Client: What are we starting from?

Consultant: The target is an HPt domain-containing protein from Chloroflexota. Every structure and binding outcome here is computed, not measured.

Client: The target sequence is: MEEQAIIDMPTYNELKELMGADFAVELIDTYNIETGALIEQLGQALTSGDVAVFGRCAHSIKSSSASLGALALSQQARELEMMGKANDLTGAGQKVEKLETDFLLVKQFLEELRNEP

The starting binder, a 79-residue minibinder, is: MTKDEINMEKILDLFAGPEKMSKEEIKETRKKLLKDFSLEEAKAARHFAVGFGDLYGADVPAYLEVIDEAIAKKEKEAQ

Backbone model:
């Protein structure tokens, strides 16, 4: 059972206060595009067995998700980062599929947030 | 320009330096730029570096070191 919202609103609101609402919108747009690309690269690294690229992609997803308040997604990415660091991608395929599915929910939620007046 | 666009320009300019700067060159040149940042702007730059610096190809540890030094100095000035 998840105890966290898709986006932790206090984290997201803190970002907006620090950077301004218009810049937060541009960060959301960049995040949605770049995270989609990173998840694709993560899958490619899994297939080729490139643990270094796998870990770097997971790290970038972890960091950007945490900054926007997608804390549960960030924790999933952290688990994948640790698997890359351990040089053991056993079982990573199902975790990457779950990350991608949950990212689509995060993306949809962030799109609604960026469109609010 | 709005407040949000001005903050974005300053933050992006901080990370737009020459690709092949040494860590010492990063510290010296970025320290000078950070003098013109408010404390709030320096904190925003730090959040940007942590979350998004990798996406811009930045040497994130070197940038965080100089940003943290600027934040600490600005916080002392605010006491």
């Amino acid at each position: 059972m998840e105890e966290q919202a898709i986006i932790d609103m206090p984290t997201y609101n803190e970002l907006k206060e620090l950077m301004g609402a218009d810049f937060a919108v541009e960060l959301i747009d960049t995040y949605n595009i770049e995270t989609g690309a990173l998840i694709e690269q993560l899958g490619q690294a899994l297939t080729s067995g490139d643990v270094a690229v796998f870990g770097r992609c997971a790290h970038s997803i972890k960091s950007s998700s945490a900054s926007l308040g997608a804390l549960a997604l960030s924790q999933q990415a952290r688990e994948l980062e640790m698997m890359g660091k351990a040089n053991d991608l056993t079982g990573a395929g199902q975790k990457v599929e779950k990350l991608e599915t949950d990212f689509l929910l995060v993306k949809q939620f962030l799109e609604e947030l960026r469109n609010e007046p | 320009m709005t407040k949000d666009e001005i903050n974005m320009e300053k933050i992006l300019d901080l990370f737009a330096g020459p690709e092949k700067m040494s860590k010492e060159e990063i510290k010296e040149t970025r320290k000078k730029l950070l003098k013109d940042f408010s404390l709030e702007e320096a904190k925003a730059a730090r959040h940007f570096a942590v979350g998004f610096g990798d996406l811009y190809g930045a040497d994130v540890p070197a940038y965080l070191e100089v940003i943290d030094e600027a934040i600490a100095k600005k916080e002392k000035e605010a006491q």

How does it sit?

Consultant: Mainly on its third helix, against a helical face of the target. Binder Ala44 and His47 rest on target Leu18, Phe48 on target Phe23 and Leu27, and Leu55 on target Glu34. Binder Phe52 lies against target Leu27, Ser64, Ser67 and Leu68, while first-helix Met8 reaches target Phe23. This is our template, meaning the best design so far, on which mutations are made.

Client: Take glutamate 40 to valine, glycine 51 to alanine and leucine 55 to glutamate, all in the third helix. Glu40 grazes target Leu18, Gly51 skims target Ser63, Ser64 and Ser67, and Leu55 meets target Glu34. Is binding better?

Consultant: Not better; it's predicted to be about unchanged. The pose shifts, with Val40 on target Met19, Glu55 on target Leu38 and Ala51 just brushing the serines. Binder Phe48 leaves target Phe23 and Phe52 leaves target Leu68, so gains and losses may cancel.

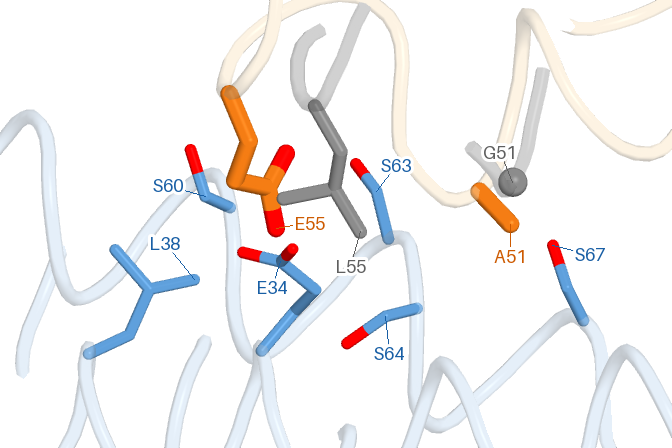
Leucine 55 to glutamate and glycine 51 to alanine near target Glu34, Leu38 and Ser64, with old side chains gray, new ones orange and target residues blue. Dashes in these pictures mark polar contacts in a single prediction; the text goes by what most predictions agree on, which may be fewer bonds.

Client: Would asparagine 7 to alanine, methionine 8 to glutamine and phenylalanine 52 to isoleucine disrupt binding? Asn7 has no lasting contact, Met8 touches target Phe23, and Phe52 spans target Leu27 to Leu68.

Consultant: Yes, predicted binding is badly disrupted, and no reliable pose emerges. Isoleucine may not fill the ring's space, though polar Gln8 could also contribute.

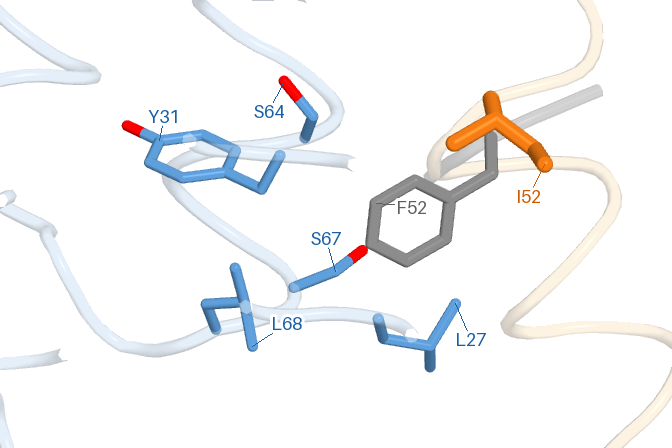
Phenylalanine 52 to isoleucine, laid onto the template's pose, by target Leu27, Tyr31 and Leu68.

Client: Evaluate aspartate 4 to tyrosine, glutamate 40 to isoleucine and glycine 51 to aspartate. Asp4 has no regular partner, Glu40 grazes target Leu18, and Gly51 faces the target's serines.

Consultant: It probably underperforms the template, and its computed placement is uncertain. One suspect is Asp51, which puts a charge where there was no side chain.

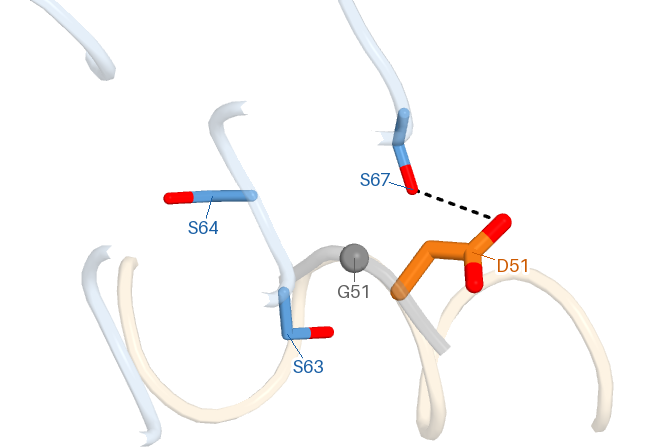
Glycine 51 to aspartate beside target Ser63, Ser64 and Ser67.

Client: Is aspartate 4 to glutamate, phenylalanine 48 to glutamate and phenylalanine 52 to leucine an improvement? Asp4 is free, while both rings share target Leu27 and Phe48 also covers target Phe23.

Consultant: No, it's a big predicted step backward, with no convincing pose. Removing both rings and setting a charge against oily residues plausibly undoes the interface's core.

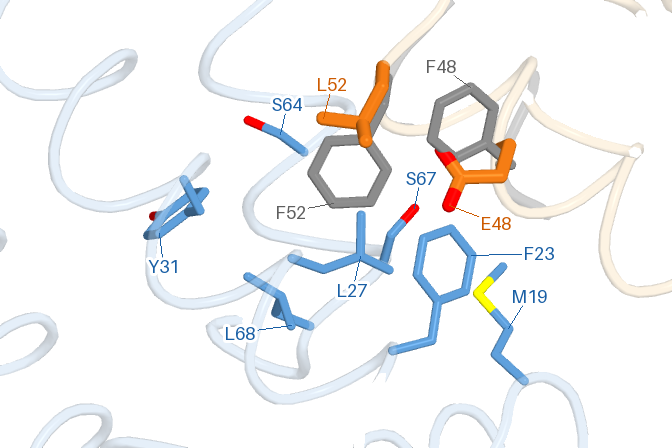
Phenylalanine 52 to leucine and phenylalanine 48 to glutamate, overlaid on the template's pose, near target Phe23, Leu27 and Leu68.

Client: Do valine 50 to alanine and phenylalanine 52 to tryptophan weaken or strengthen binding? Val50 brushes target Ser63, and Phe52 sits among target Leu27, Ser64, Ser67 and Leu68.

Consultant: Neither; the prediction is roughly steady. Ala50 still brushes Ser63. Trp52 keeps the old partners and adds target Tyr31, and both it and binder His47 hydrogen-bond to target Ser67. A larger ring seems to fit here, without clear benefit.

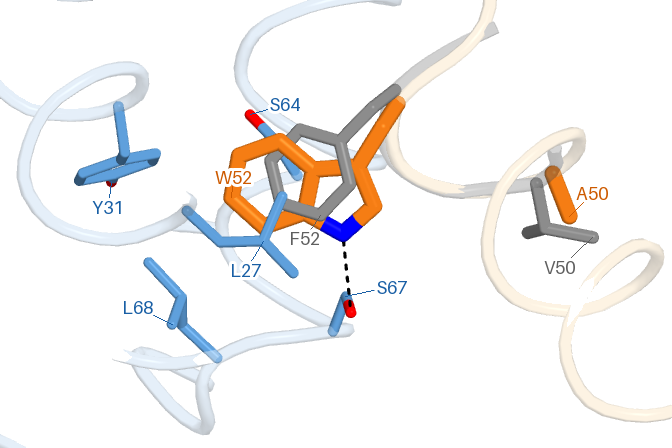
Phenylalanine 52 to tryptophan and valine 50 to alanine, with target Leu27, Tyr31 and Ser67.

Client: Is binding better after glycine 51 to asparagine and aspartate 54 to glutamine? Gly51 skims the target's serines, and Asp54 lightly touches target His59 and Ser60.

Consultant: No, it's predicted to be worse, with the docking unresolved. Asparagine is neutral, so if position 51 is responsible, size may matter more than charge.

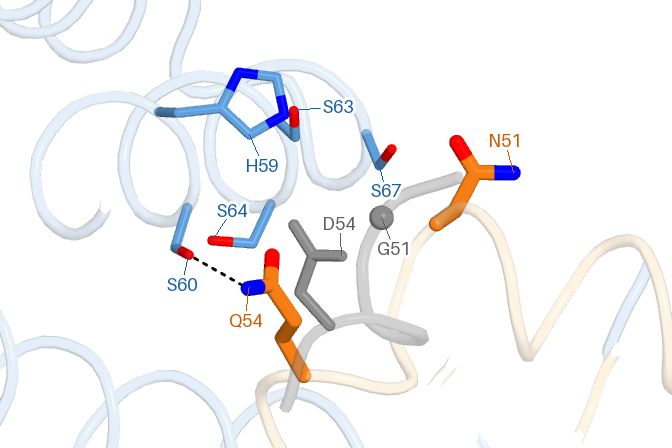
Glycine 51 to asparagine and aspartate 54 to glutamine near target His59, Ser60 and Ser64.

Client: Would methionine 8 to glutamate and glycine 51 to arginine disrupt binding? Met8 leans on target Phe23, and Gly51 is by the serines.

Consultant: Yes, modelled binding suffers, and no dependable pose appears. Arginine may crowd the serines, and Glu8 could be repelled by nearby target Glu26.

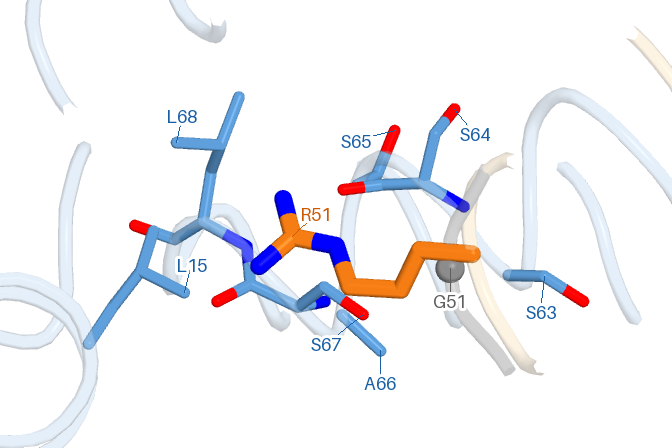
Glycine 51 to arginine, placed on the template's pose, by target Ser63, Ser64 and Ser67.

Client: Evaluate phenylalanine 48 to valine, glycine 51 to isoleucine and leucine 55 to arginine. Those positions touch target Phe23 and Leu27, the serines, and Glu34, respectively.

Consultant: It's expected to underperform the template, and its position is unclear. Arginine could pair with Glu34, but perhaps can't offset a lost ring at 48 and added bulk at 51.

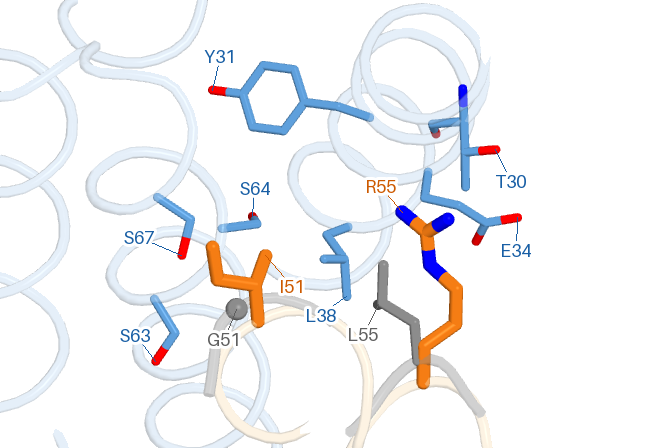
Glycine 51 to isoleucine and leucine 55 to arginine, set onto the template's pose, near target Glu34, Leu38 and Ser64.

Client: Is aspartate 4 to serine with histidine 47 to tyrosine an improvement? Asp4 holds no contact, and third-helix His47 rests on target Leu18.

Consultant: Yes, a large predicted improvement, and this becomes the template. Tyr47 nestles against target Leu15, Leu18, Met19 and Ser67, and hydrogen-bonds to Ser67's backbone. Ser4 stays free, so tyrosine is the likelier cause: its ring suits the oily patch, and its hydroxyl offers a polar anchor. Binder Ile11 also gains target Phe23, and Tyr56 hydrogen-bonds to target Glu26 and Thr30.

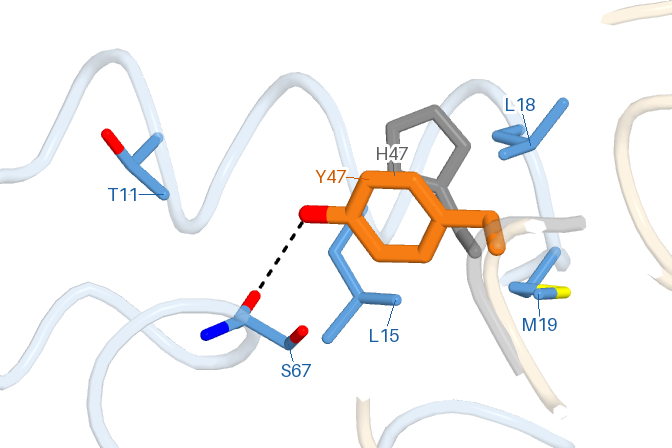
Histidine 47 to tyrosine among target Leu15, Leu18, Met19 and Ser67.

Client: Do isoleucine 11 to tryptophan, alanine 44 to asparagine and phenylalanine 48 to methionine weaken or strengthen binding? Ile11 touches target Phe23, Ala44 target Leu18 and Met19, and Phe48 target Phe23 and Leu27.

Consultant: They weaken it, by prediction. Trp11 and Met48 both add target Met19, but Asn44 loses it. Binder Tyr47 loses target Leu15 and Met19, and Tyr56 its bond to target Glu26. The new side chains may be displacing Tyr47 from its patch.

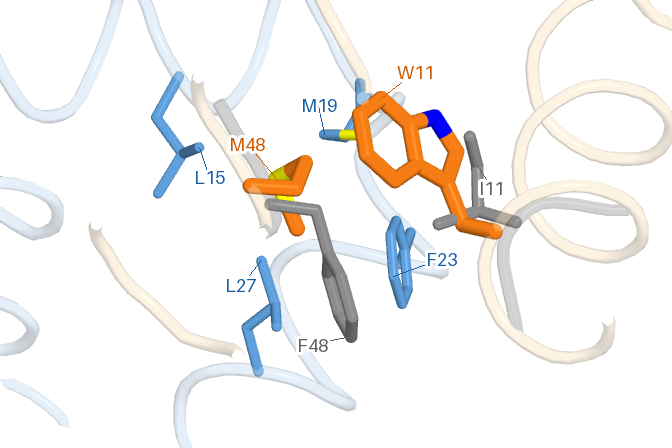
Phenylalanine 48 to methionine and isoleucine 11 to tryptophan around target Met19, Phe23 and Leu27.

Client: Is binding better after alanine 44 to methionine, glycine 51 to glutamine and leucine 55 to phenylalanine? Ala44 touches target Leu18 and Met19, Gly51 now has a backbone-to-backbone hydrogen bond with target Ser64, and Leu55 meets target Tyr31, Glu34 and Ser64.

Consultant: No, the prediction is much worse, without a trustworthy pose. Each mutation adds bulk, which may keep the third helix from seating.

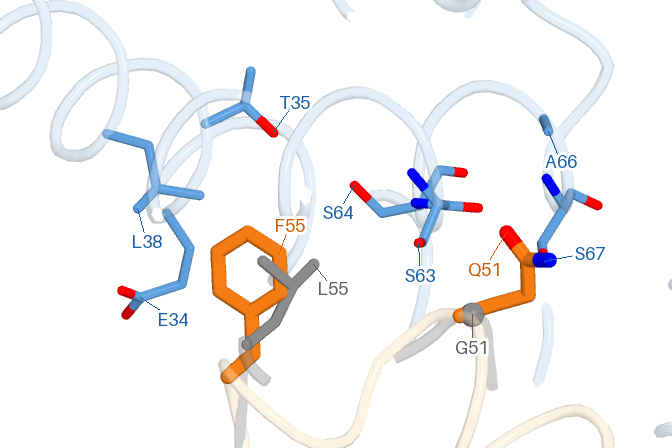
Leucine 55 to phenylalanine and glycine 51 to glutamine, superimposed on the template's pose, near target Glu34, Leu38 and Ser64.

Client: Would glycine 51 to leucine, phenylalanine 52 to tyrosine and aspartate 54 to valine disrupt binding? Gly51 bonds to target Ser64 and Asp54 to target Ser60, while Phe52's partners now include target Leu15.

Consultant: Yes, severely in the model, which finds no firm placement. Valine can't supply aspartate's side-chain hydrogen bond, and Leu51 probably lacks room. Tyr52's own effect can't be separated.

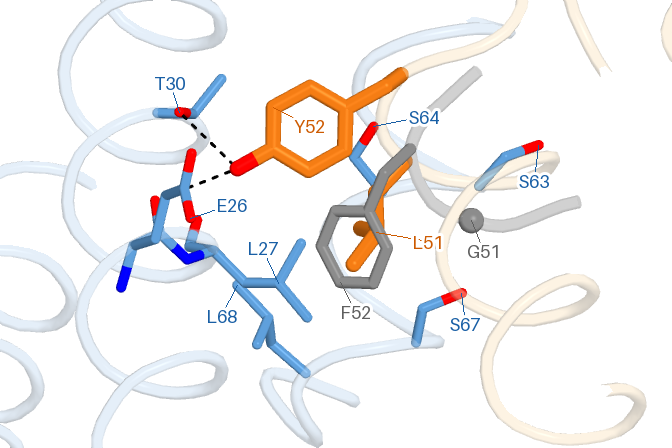
Phenylalanine 52 to tyrosine and glycine 51 to leucine by target Leu27, Ser64 and Leu68.

Client: Evaluate threonine 2 to serine, isoleucine 11 to glutamate and tyrosine 47 to phenylalanine. Thr2, in a loop, grazes target Glu17. Ile11 touches target Phe23, and Tyr47 bonds to target Ser67 from the oily patch.

Consultant: It's predicted to fall far below the template. Ser2 and Glu11 make no lasting contact. Phe47 keeps target Leu15, Leu18 and Ser67 but loses the hydrogen bond and Met19, which binder Phe48 picks up. Binder Tyr56's bond to target Glu26 also goes. The missing hydroxyl and the charge at 11 could both matter.

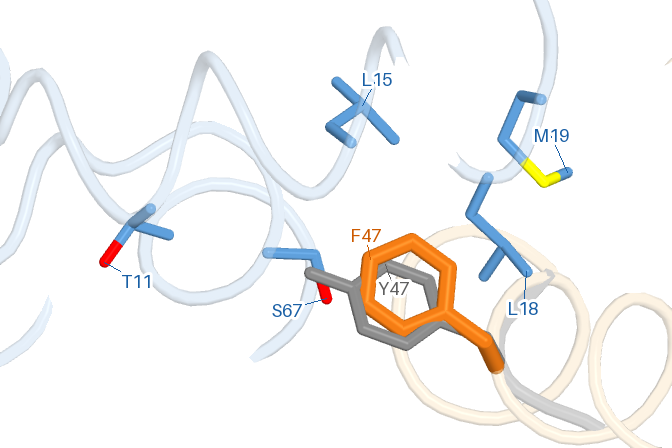
Tyrosine 47 to phenylalanine with target Leu15, Leu18, Met19 and Ser67.

Client: Is glycine 51 to glutamate with leucine 55 to isoleucine an improvement? Both old residues contact target Ser64, and Leu55 also target Tyr31 and Glu34.

Consultant: No, it's a long step backward in the predictions, with no settled pose. Isoleucine is the milder swap, so I suspect Glu51 obstructs the close backbone approach.

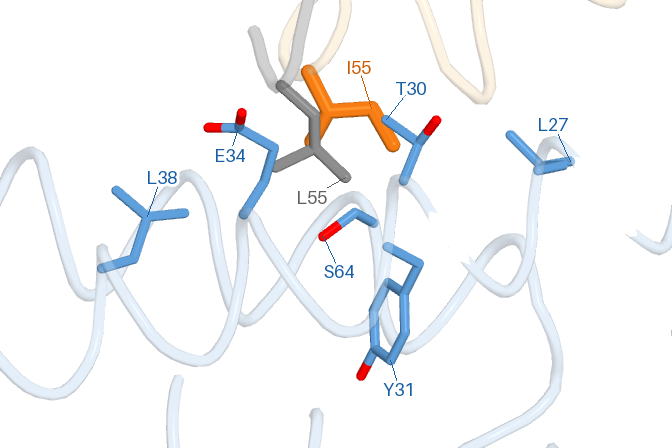
Leucine 55 to isoleucine near target Tyr31, Glu34 and Ser64.

Client: Do methionine 8 to valine, phenylalanine 52 to tryptophan and tyrosine 56 to valine weaken or strengthen binding? Met8 touches target Phe23 and Glu26, and Phe52 the target's leucines and serines. Tyr56 lies on target Leu27 and Thr30, bonding to Glu26 and Thr30.

Consultant: They sharply weaken predicted binding, leaving the pose in doubt. Trp52 was tolerated earlier, which points toward the short valines, though it might fit this template differently.

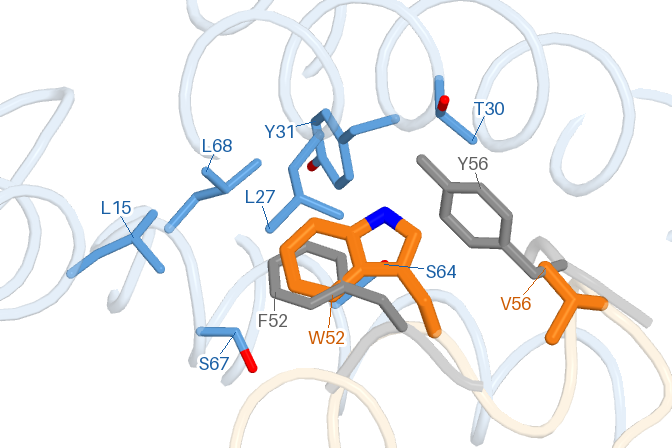
Phenylalanine 52 to tryptophan and tyrosine 56 to valine near target Leu27, Thr30 and Tyr31.

Client: Is binding better after asparagine 7 to isoleucine, methionine 8 to lysine and serine 38 to threonine? Asn7 and loop residue Ser38 are free, and Met8 touches target Phe23 and Glu26.

Consultant: Better, yes, by prediction, so this is the new template. Lys8 keeps target Phe23 and forms a salt bridge with target Glu26, its long stem and charged tip apparently suiting both. Ile7 and Ile11 reach target Met19, and binder Ser4 bonds to target Asp22's backbone, so credit may be shared. Thr38 stays free, and binder Phe52 loses target Ser64.

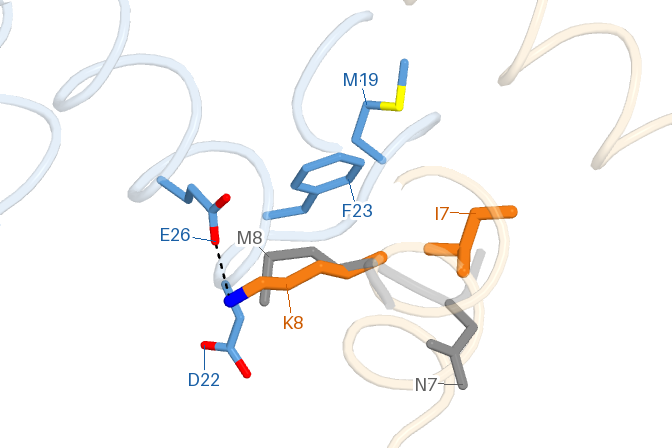
Methionine 8 to lysine and asparagine 7 to isoleucine by target Met19, Phe23 and Glu26.

Client: Would serine 4 to aspartate, proline 18 to alanine and lysine 27 to arginine disrupt binding? Ser4 touches target Gly20 and bonds to target Asp22. Binder Pro18, in a loop, and Lys27, in the second helix, have no steady partners.

Consultant: No, they enhance predicted binding, and this design becomes the template. Asp4 keeps Gly20 but drops the bond, while Ala18 and Arg27 stay free. Binder Ile7 leaves target Met19, and Ala44 leaves target Leu18. Binder Glu5 no longer sits near like-charged target Asp22, which might help, but the contacts don't really explain the gain.

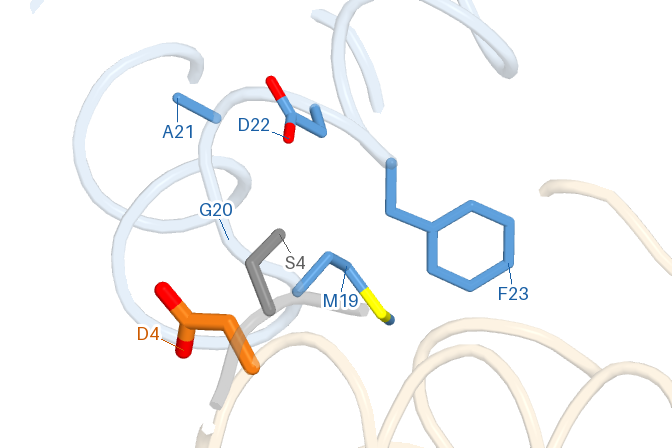
Serine 4 to aspartate near target Gly20 and Asp22.

Client: Evaluate lysine 8 to methionine, isoleucine 11 to glycine and phenylalanine 48 to methionine. All touch target Phe23; Lys8 also pairs with target Glu26, Ile11 meets target Met19, and Phe48 target Leu27.

Consultant: It probably underperforms the template. In the model, Met8 touches target Asp22, Phe23 and Glu26 without a salt bridge, Gly11 hardly reaches Phe23, and Met48 loses Leu27. Binder Tyr47 loses target Met19 and Phe52 target Leu15. Ile7 and Ala44 regain some contact, but the hydrophobic cluster seems thinner.

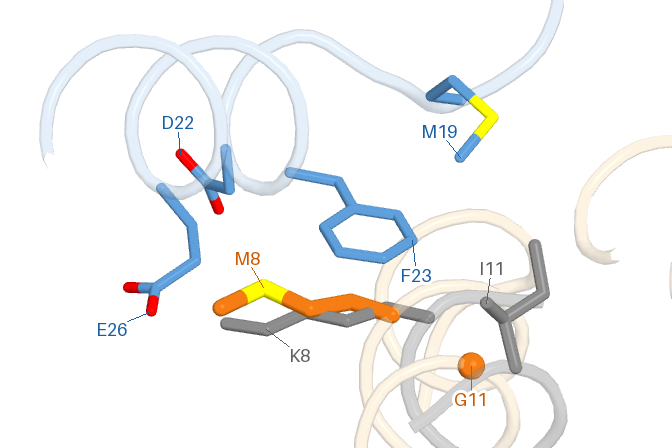
Lysine 8 to methionine and isoleucine 11 to glycine by target Met19, Phe23 and Glu26.

Client: Which design is best overall?

Consultant: The one carrying Ile7, Lys8, Ala18, Arg27, Thr38 and Tyr47, with Asp4 restored. Its modelled interface is confident, and it's predicted to bind far better than the start. Its sequence is: MTKDEIIKEKILDLFAGAEKMSKEEIRETRKKLLKDFTLEEAKAARYFAVGFGDLYGADVPAYLEVIDEAIAKKEKEAQ

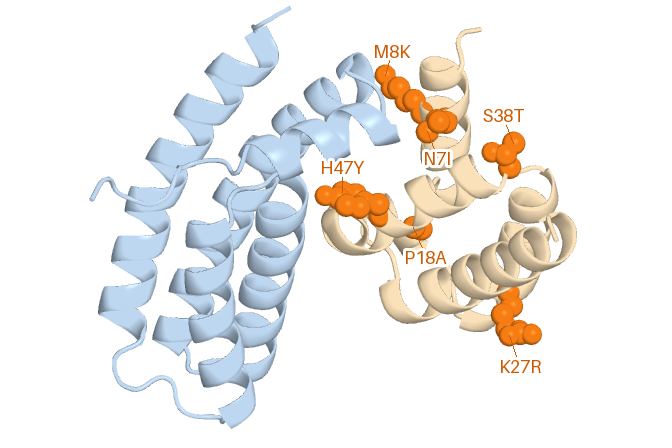
The whole final complex, target pale blue and binder pale orange, with side chains that differ from the start as orange spheres.

Client: So what does this target want from a binder?

Consultant: The predictions favor an aromatic third helix: Tyr47 on target Leu15, Leu18 and Met19, bonding to Ser67's backbone; Phe48 on target Phe23 and Leu27; Phe52 among the target's leucines; and Tyr56 on target Leu27 and Thr30. Around these, they favor small Ala44, Gly51 against target Ser64, Asp54 bonding to target Ser60, and Leu55 by target Tyr31. From the first helix, they favor hydrophobic Ile11 and Leu12 on target Phe23, and Lys8 paired with target Glu26.

Mutations always came in groups, so individual assignments are inferences. Still, the predictions argue against anything larger than alanine at binder position 51, losing the ring at 48 or 52, removing Tyr47's hydroxyl, or putting acids at 8, 11 or 48.